Designing a nanobody against an Ada metal-binding domain protein

The target is an Ada DNA repair metal-binding domain-containing protein from Bacillota.

Target sequence: MEREEKIKAVKNKDKRYDGQFFVAVKSTKIVCCPSCSSRTPLEKNIVFFDTLEEALINGYRPCKRCKPEMI

Starting nanobody, numbered sequentially along the chain: QVQLQESGGGLVQPGGSLRLSCAASGFPSNYYTIGWFRQAPGKEREFVAASFVSYGITNYADSVKGRFTISTDNAKNTVYLQMNSLNSGDTAVYYCAAAYGSPRRMRLENFYKYWGQGTQVTVSS

A model of the two together, with the target as the first chain:
Amino acid sequence: MEREEKIKAVKNKDKRYDGQFFVAVKSTKIVCCPSCSSRTPLEKNIVFFDTLEEALINGYRPCKRCKPEMI
Amino acid sequence: QVQLQESGGGLVQPGGSLRLSCAASGFPSNYYTIGWFRQAPGKEREFVAASFVSYGITNYADSVKGRFTISTDNAKNTVYLQMNSLNSGDTAVYYCAAAYGSPRRMRLENFYKYWGQGTQVTVSS
């Protein structure tokens, strides 16, 4: 998926993409599911990862609201 | 890189106990699952027990429930399998395995990405 498609999925909180990619927020160092109920972060602050492992290696922690480690 | 090392296997009499250890290294966080699997000669590898480390969520195969207990020491990055009331059906090579996240899949062999080399447990008189 291209970045613009992933951003659209995040804005729409599209549950179909949960587990397919992960939404890391640079400013908070939190990694979320695309469907996370939290406020949509600014696009410039978003880094996408294909796996939770990649996000964890890069220093992000799982979001307590959407719990991407549970998917 | 993630590495797993099993230890604590050996020869034990029926009714005896052993504690297996799985030392884990290279994990960037504690959001991983450790599973124990075993394989007897001529049989397929089967699920024994698992723990999702950060939340202490556990799962046990019916054949070991009440006899085996999985526990963790996060300070040492080690998962233990306490095996009590051992019988001949418990004789096998025991493997620890690991994957990030997804405690709902902890019984599935193909969920685990990282595997140890195995430790032999033999229950005989």

All structures and outcomes here are computed predictions, not laboratory measurements.

1. With Ser29→Tyr + Gly101→Lys + Tyr114→Thr, the nanobody is predicted to bind worse. In the starting design, CDR3's Tyr114 hydrogen-bonds to and rests against target Glu53, while Ser29 and Gly101 only graze the target. Threonine may be too short to replace it, but the variant has no reliable pose to check. The starting design remains the template, the best design so far.

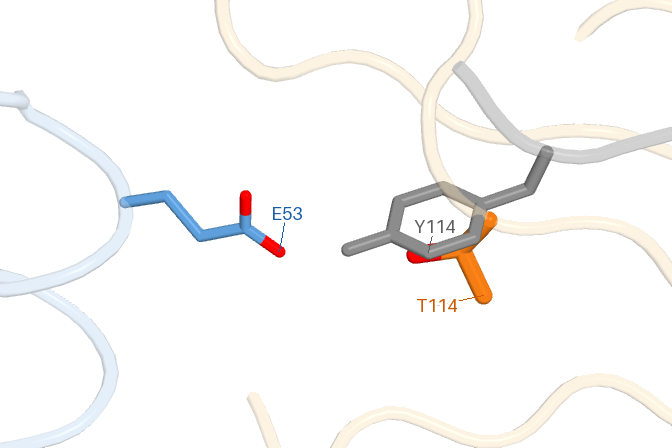
Tyr114→Thr beside target Glu53, with the old side chain gray, the new one orange and the target blue. In every panel, a dashed line is a polar contact in that particular model; the description keeps to bonds found in a majority of the models.

2. Given Tyr100→Lys, the variant is expected to fall short of the template. The tyrosine lies against Glu53 and Leu56 on a target helix, and without it no convincing complex emerges. Lysine could in principle pair with the glutamate, but charge seems a poor substitute for a broad ring.

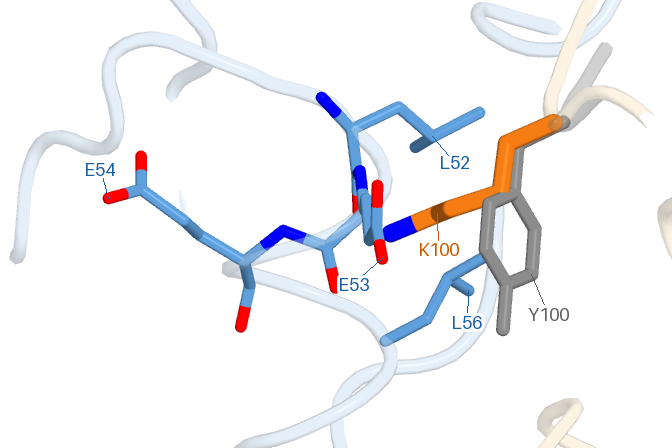
Tyr100→Lys laid onto the template's pose, near target Leu52, Glu53, Glu54 and Leu56.

3. Gly101→Arg + Ser102→Ile undermines the modelled interaction. In the template, Ser102 hydrogen-bonds backbone to backbone with target Glu69 and also bonds to the backbone of target Ile71. The variant's placement is uncertain, but bulky side chains may prevent such a close approach.

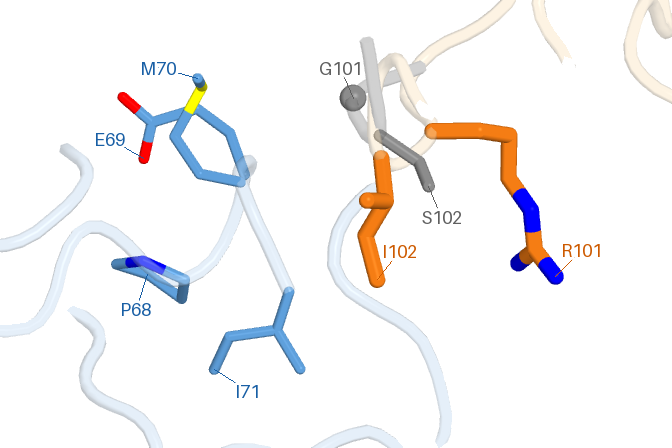
Gly101→Arg + Ser102→Ile beside target Pro68, Glu69, Met70 and Ile71.

4. As for Pro103→Tyr + Arg105→Tyr, predicted binding ends up weaker. Pro103 sits against target Met70, and Arg105 brushes target Ile71. With the tyrosines, the nanobody finds no clear position, perhaps because the rings crowd or reshape CDR3.

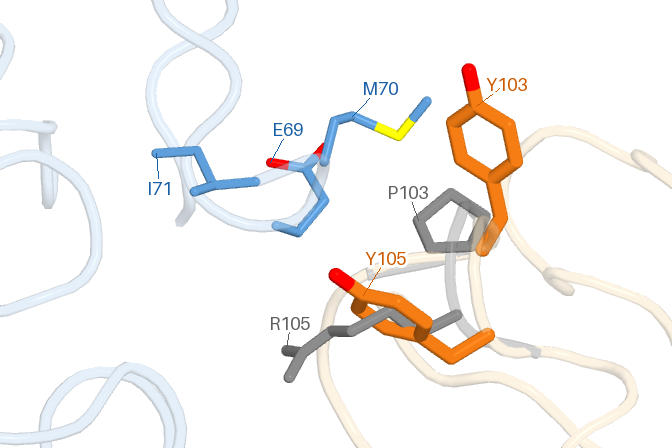
Pro103→Tyr + Arg105→Tyr near target Glu69, Met70 and Ile71.

5. Given Ser102→Gly, the variant is expected to roughly equal the template. The hydrogen bond to target Ile71 disappears, while the backbone bond to target Glu69, which needs no side chain, survives. The serine side chain looks dispensable, though the template stays unchanged.

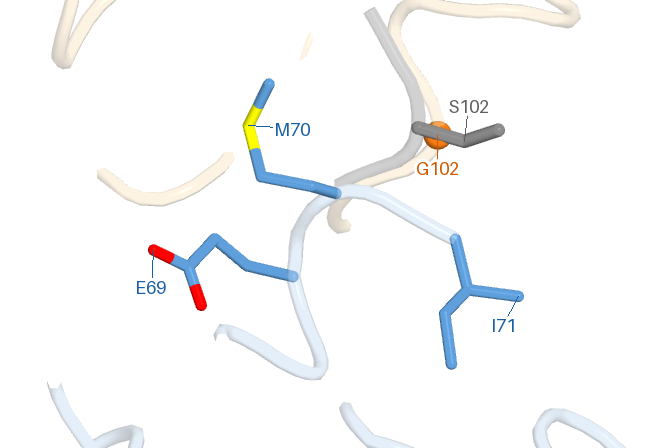
Ser102→Gly beside target Glu69, Met70 and Ile71.

6. Due to Tyr114→Val, the computed interaction is weakened. Valine can neither hydrogen-bond to target Glu53 through its side chain nor offer it a ring to lean on, and the pose becomes uncertain. This single substitution suggests that losing Tyr114 could also explain variant 1.

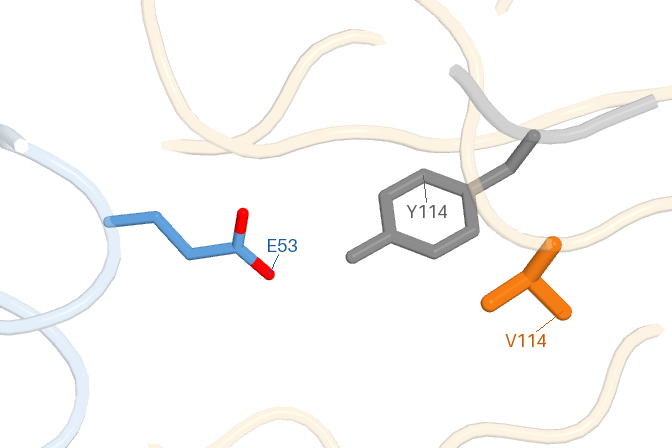
Tyr114→Val next to target Glu53.

7. With Phe52→Ser + Tyr55→Leu + Ser102→Thr, the nanobody is predicted to bind less well. The template's CDR2 rings cover target Glu69 and Met70, with Tyr55 hydrogen-bonding to the glutamate. Removing them is a plausible cause, but no dependable structure emerges, and Thr102 may contribute.

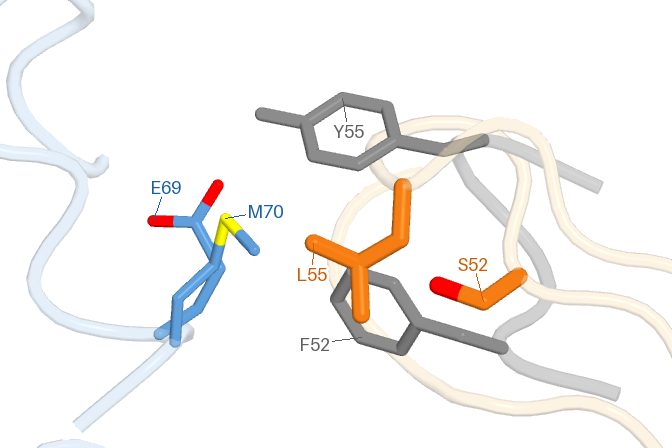
Phe52→Ser + Tyr55→Leu near target Glu69 and Met70.

8. Given Pro28→Asn + Ser102→Gly, binding is expected to be about level with the template, which is retained. In CDR1, Asn28 keeps proline's contact with target Ile57 but lets go of target Leu56, which the nanobody's Ser29 picks up, possibly compensating. Gly102 again holds the backbone of target Glu69.

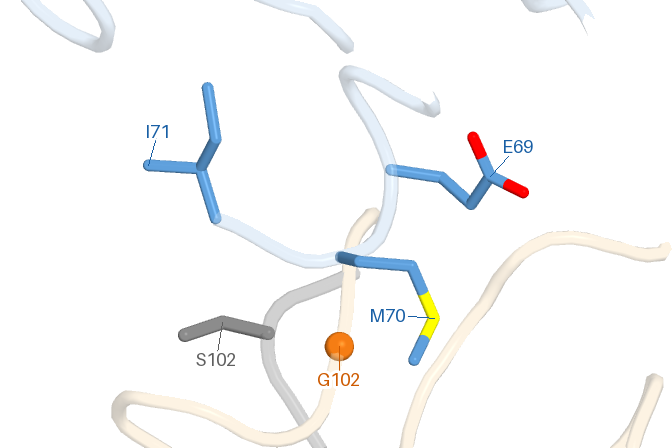
Ser102→Gly with target Glu69, Met70 and Ile71.

9. Val53→Glu + Ser102→Gly + Pro103→Val reinforces the predicted interaction, and this variant becomes the template. Val103 keeps proline's contact with target Met70 and joins Gly102 in bonding to the backbone of target Glu69. The nanobody's Arg104 now lies against Met70 and pairs with its backbone. Elsewhere, Tyr31 trades target Glu69 for Leu56, Pro28 leaves Leu56, and Phe52 leaves Met70. Unlike proline, valine has a backbone NH to donate, which may let the chains pair more fully. Still, it is not tested alone, and the nanobody's own Glu53, though without a lasting target contact, could act indirectly.

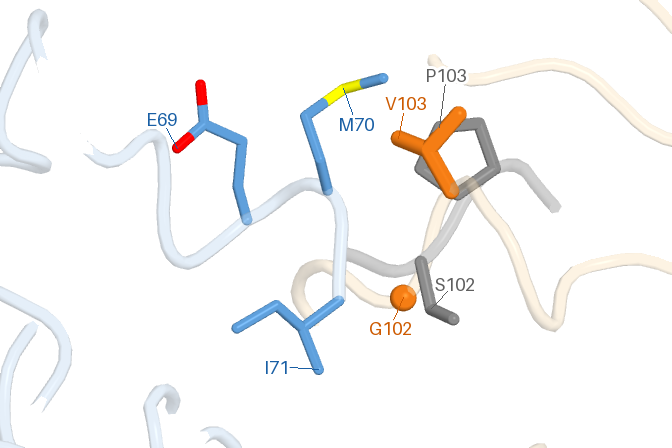
Ser102→Gly + Pro103→Val alongside target Glu69, Met70 and Ile71.

10. As for Ser29→Leu + Tyr100→Glu, predicted binding ends up far worse. In the template, Ser29 and Tyr100 touch target Leu56, and the tyrosine also meets target Glu53. The variant cannot be placed with confidence. Glutamate removes the ring and probably repels Glu53, although Leu29 may share the blame.

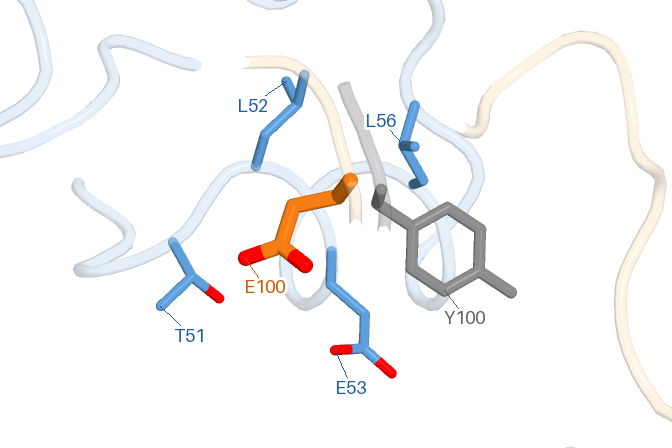
Tyr100→Glu near target Thr51, Leu52, Glu53 and Leu56.

11. Given Pro28→Thr + Phe52→Ser, the variant is expected to trail the template. Position 28 loosens against target Ile57, and Ser52 loses the ring's contact with target Glu69. Despite some new packing elsewhere, the hydrogen bonds from Tyr55 to target Glu69 and from Arg104 to target Met70 vanish. Phe52, also replaced in variant 7, may brace this region, but neither variant isolates it.

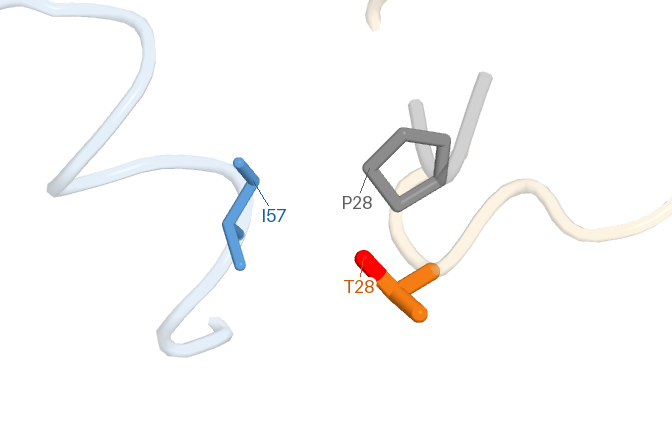
Pro28→Thr beside target Ile57.

12. Tyr31→Met leaves the modelled interaction essentially undisturbed. Methionine touches target Leu56 and Pro62 just as tyrosine does, suggesting that hydrophobic bulk matters more here than a ring or hydroxyl. The template keeps Tyr31.

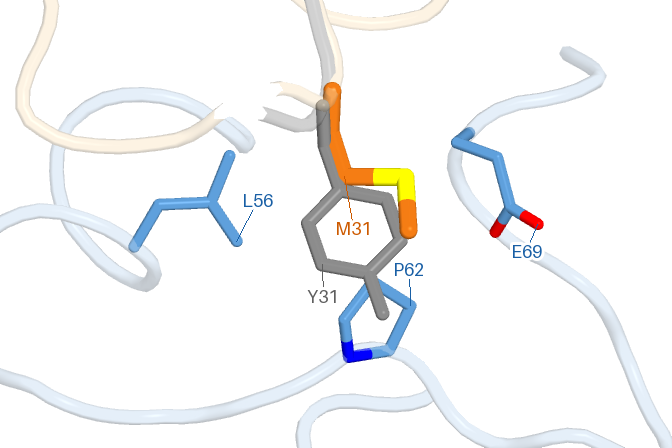
Tyr31→Met among target Leu56, Pro62 and Glu69.

13. With Ala99→Ser + Arg104→Tyr, the nanobody is predicted to bind better, and both substitutions carry forward. Tyr104 preserves arginine's packing and backbone bond with target Met70, while Val103 gains a backbone bond to that same residue. Position 99 makes no consistent target contact before or after. Either substitution might settle CDR3 into a better-fitting shape.

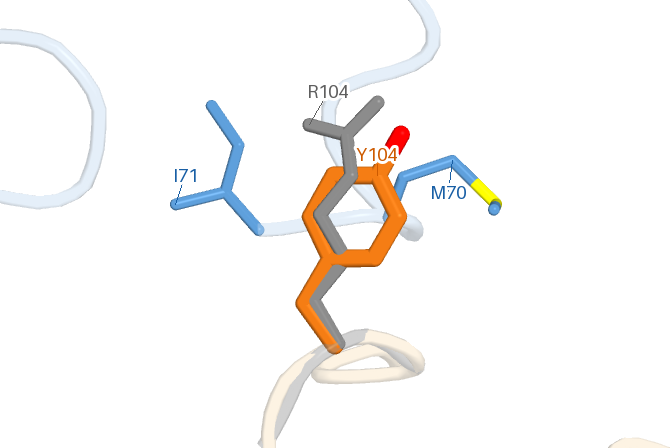
Arg104→Tyr beside target Met70 and Ile71.

14. Given Pro28→Gly, the variant is expected to surpass the template, and it takes over that role. Proline rests on target Ile57, whereas glycine only skims it, and the nanobody's Tyr100 now reaches that residue. A more flexible CDR1 may help the ring settle. However, the same contact appears in variant 11, so it is at most a partial explanation.

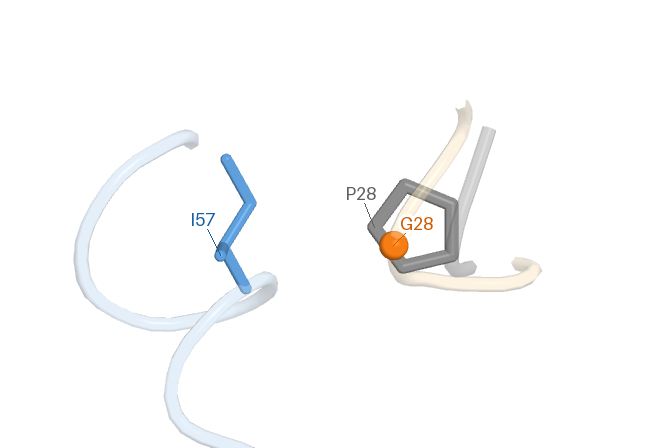
Pro28→Gly next to target Ile57.

15. Due to Tyr31→Gly + Val103→Gln, the predicted interaction is severely undermined, leaving no trustworthy pose. Glycine strips away the bulk that tyrosine or methionine sets against target Leu56 and Pro62. Glutamine puts a polar group where valine meets target Met70. Either loss of hydrophobic contact could be responsible.

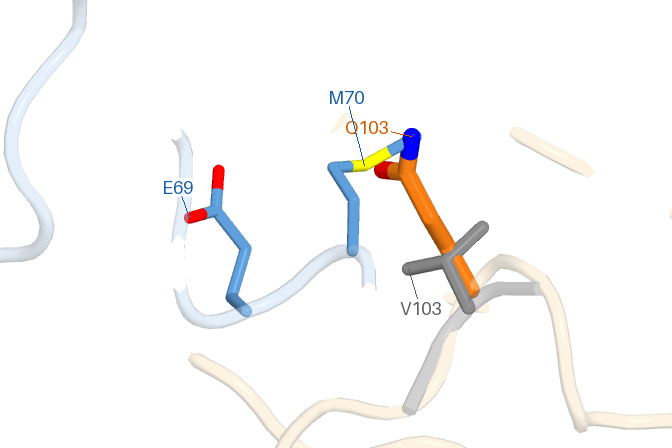
Val103→Gln laid onto the template's pose, near target Glu69 and Met70.

16. As for Tyr100→Phe + Arg105→Ser, computed binding ends up much weaker. Phe100 still meets target Glu53 and Leu56 but no longer Ile57, and Ser29 slips off Leu56. Ser105 lacks the hydrogen bond that the template's Arg105 makes to the backbone of target Ile71. The tyrosine hydroxyl, the arginine's reach or both may matter.

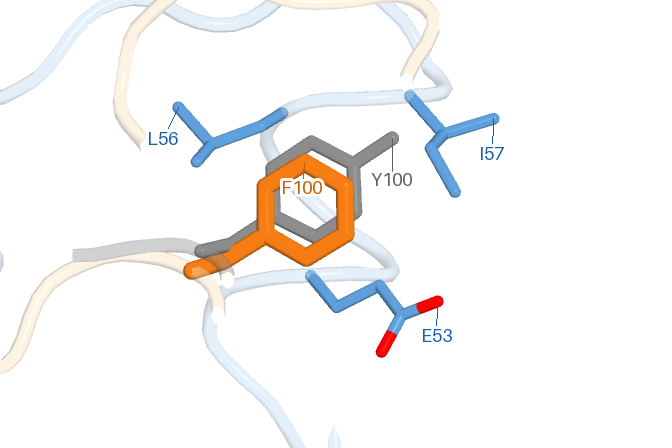
Tyr100→Phe beside target Glu53, Leu56 and Ile57.

The best design is variant 14, carrying Pro28→Gly + Val53→Glu + Ala99→Ser + Ser102→Gly + Pro103→Val + Arg104→Tyr. It is predicted to bind far better than the starting nanobody, with moderate confidence in the modelled interface.

Final sequence: QVQLQESGGGLVQPGGSLRLSCAASGFGSNYYTIGWFRQAPGKEREFVAASFESYGITNYADSVKGRFTISTDNAKNTVYLQMNSLNSGDTAVYYCAASYGGVYRMRLENFYKYWGQGTQVTVSS

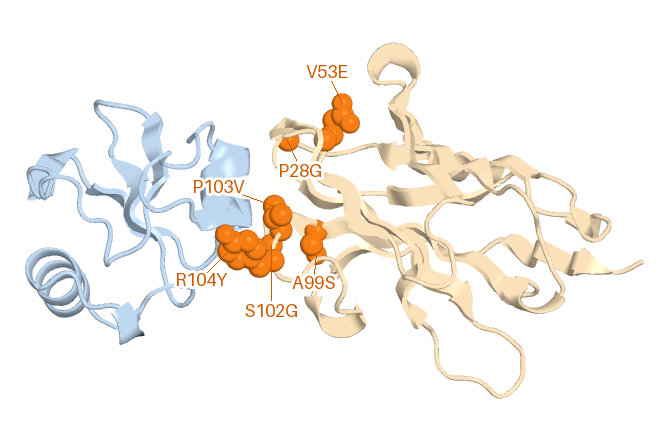
The final complex, with the target pale blue, the nanobody pale orange and side chains that differ from the start as orange spheres.

The predictions favor a binder whose CDR3 hydrogen-bonds along the backbone of target Glu69, Met70 and Ile71. That stretch suits a small residue at 102, valine at 103 and tyrosine at 104 for backbone pairing and packing, and arginine at 105. In CDR2, aromatic Phe52 and Tyr55 cover the same region, with Tyr55 hydrogen-bonding to target Glu69.

At the target helix bearing Glu53, Leu56 and Ile57, the predictions favor the binder's Tyr100 for packing, with Tyr114 hydrogen-bonding to the glutamate and Lys113, never varied, forming a salt bridge to it. CDR1 does best with glycine at 28 and a sizeable hydrophobic side chain, tyrosine or methionine, at 31.

The clearest things to avoid are a charged residue at binder position 100 and a short, branched one at 114. Bulk at 101 and 102, loss of the CDR2 rings, glycine at 31, glutamine at 103, phenylalanine at 100 and serine at 105 also look unfavorable, though the evidence for each comes only from combined substitutions.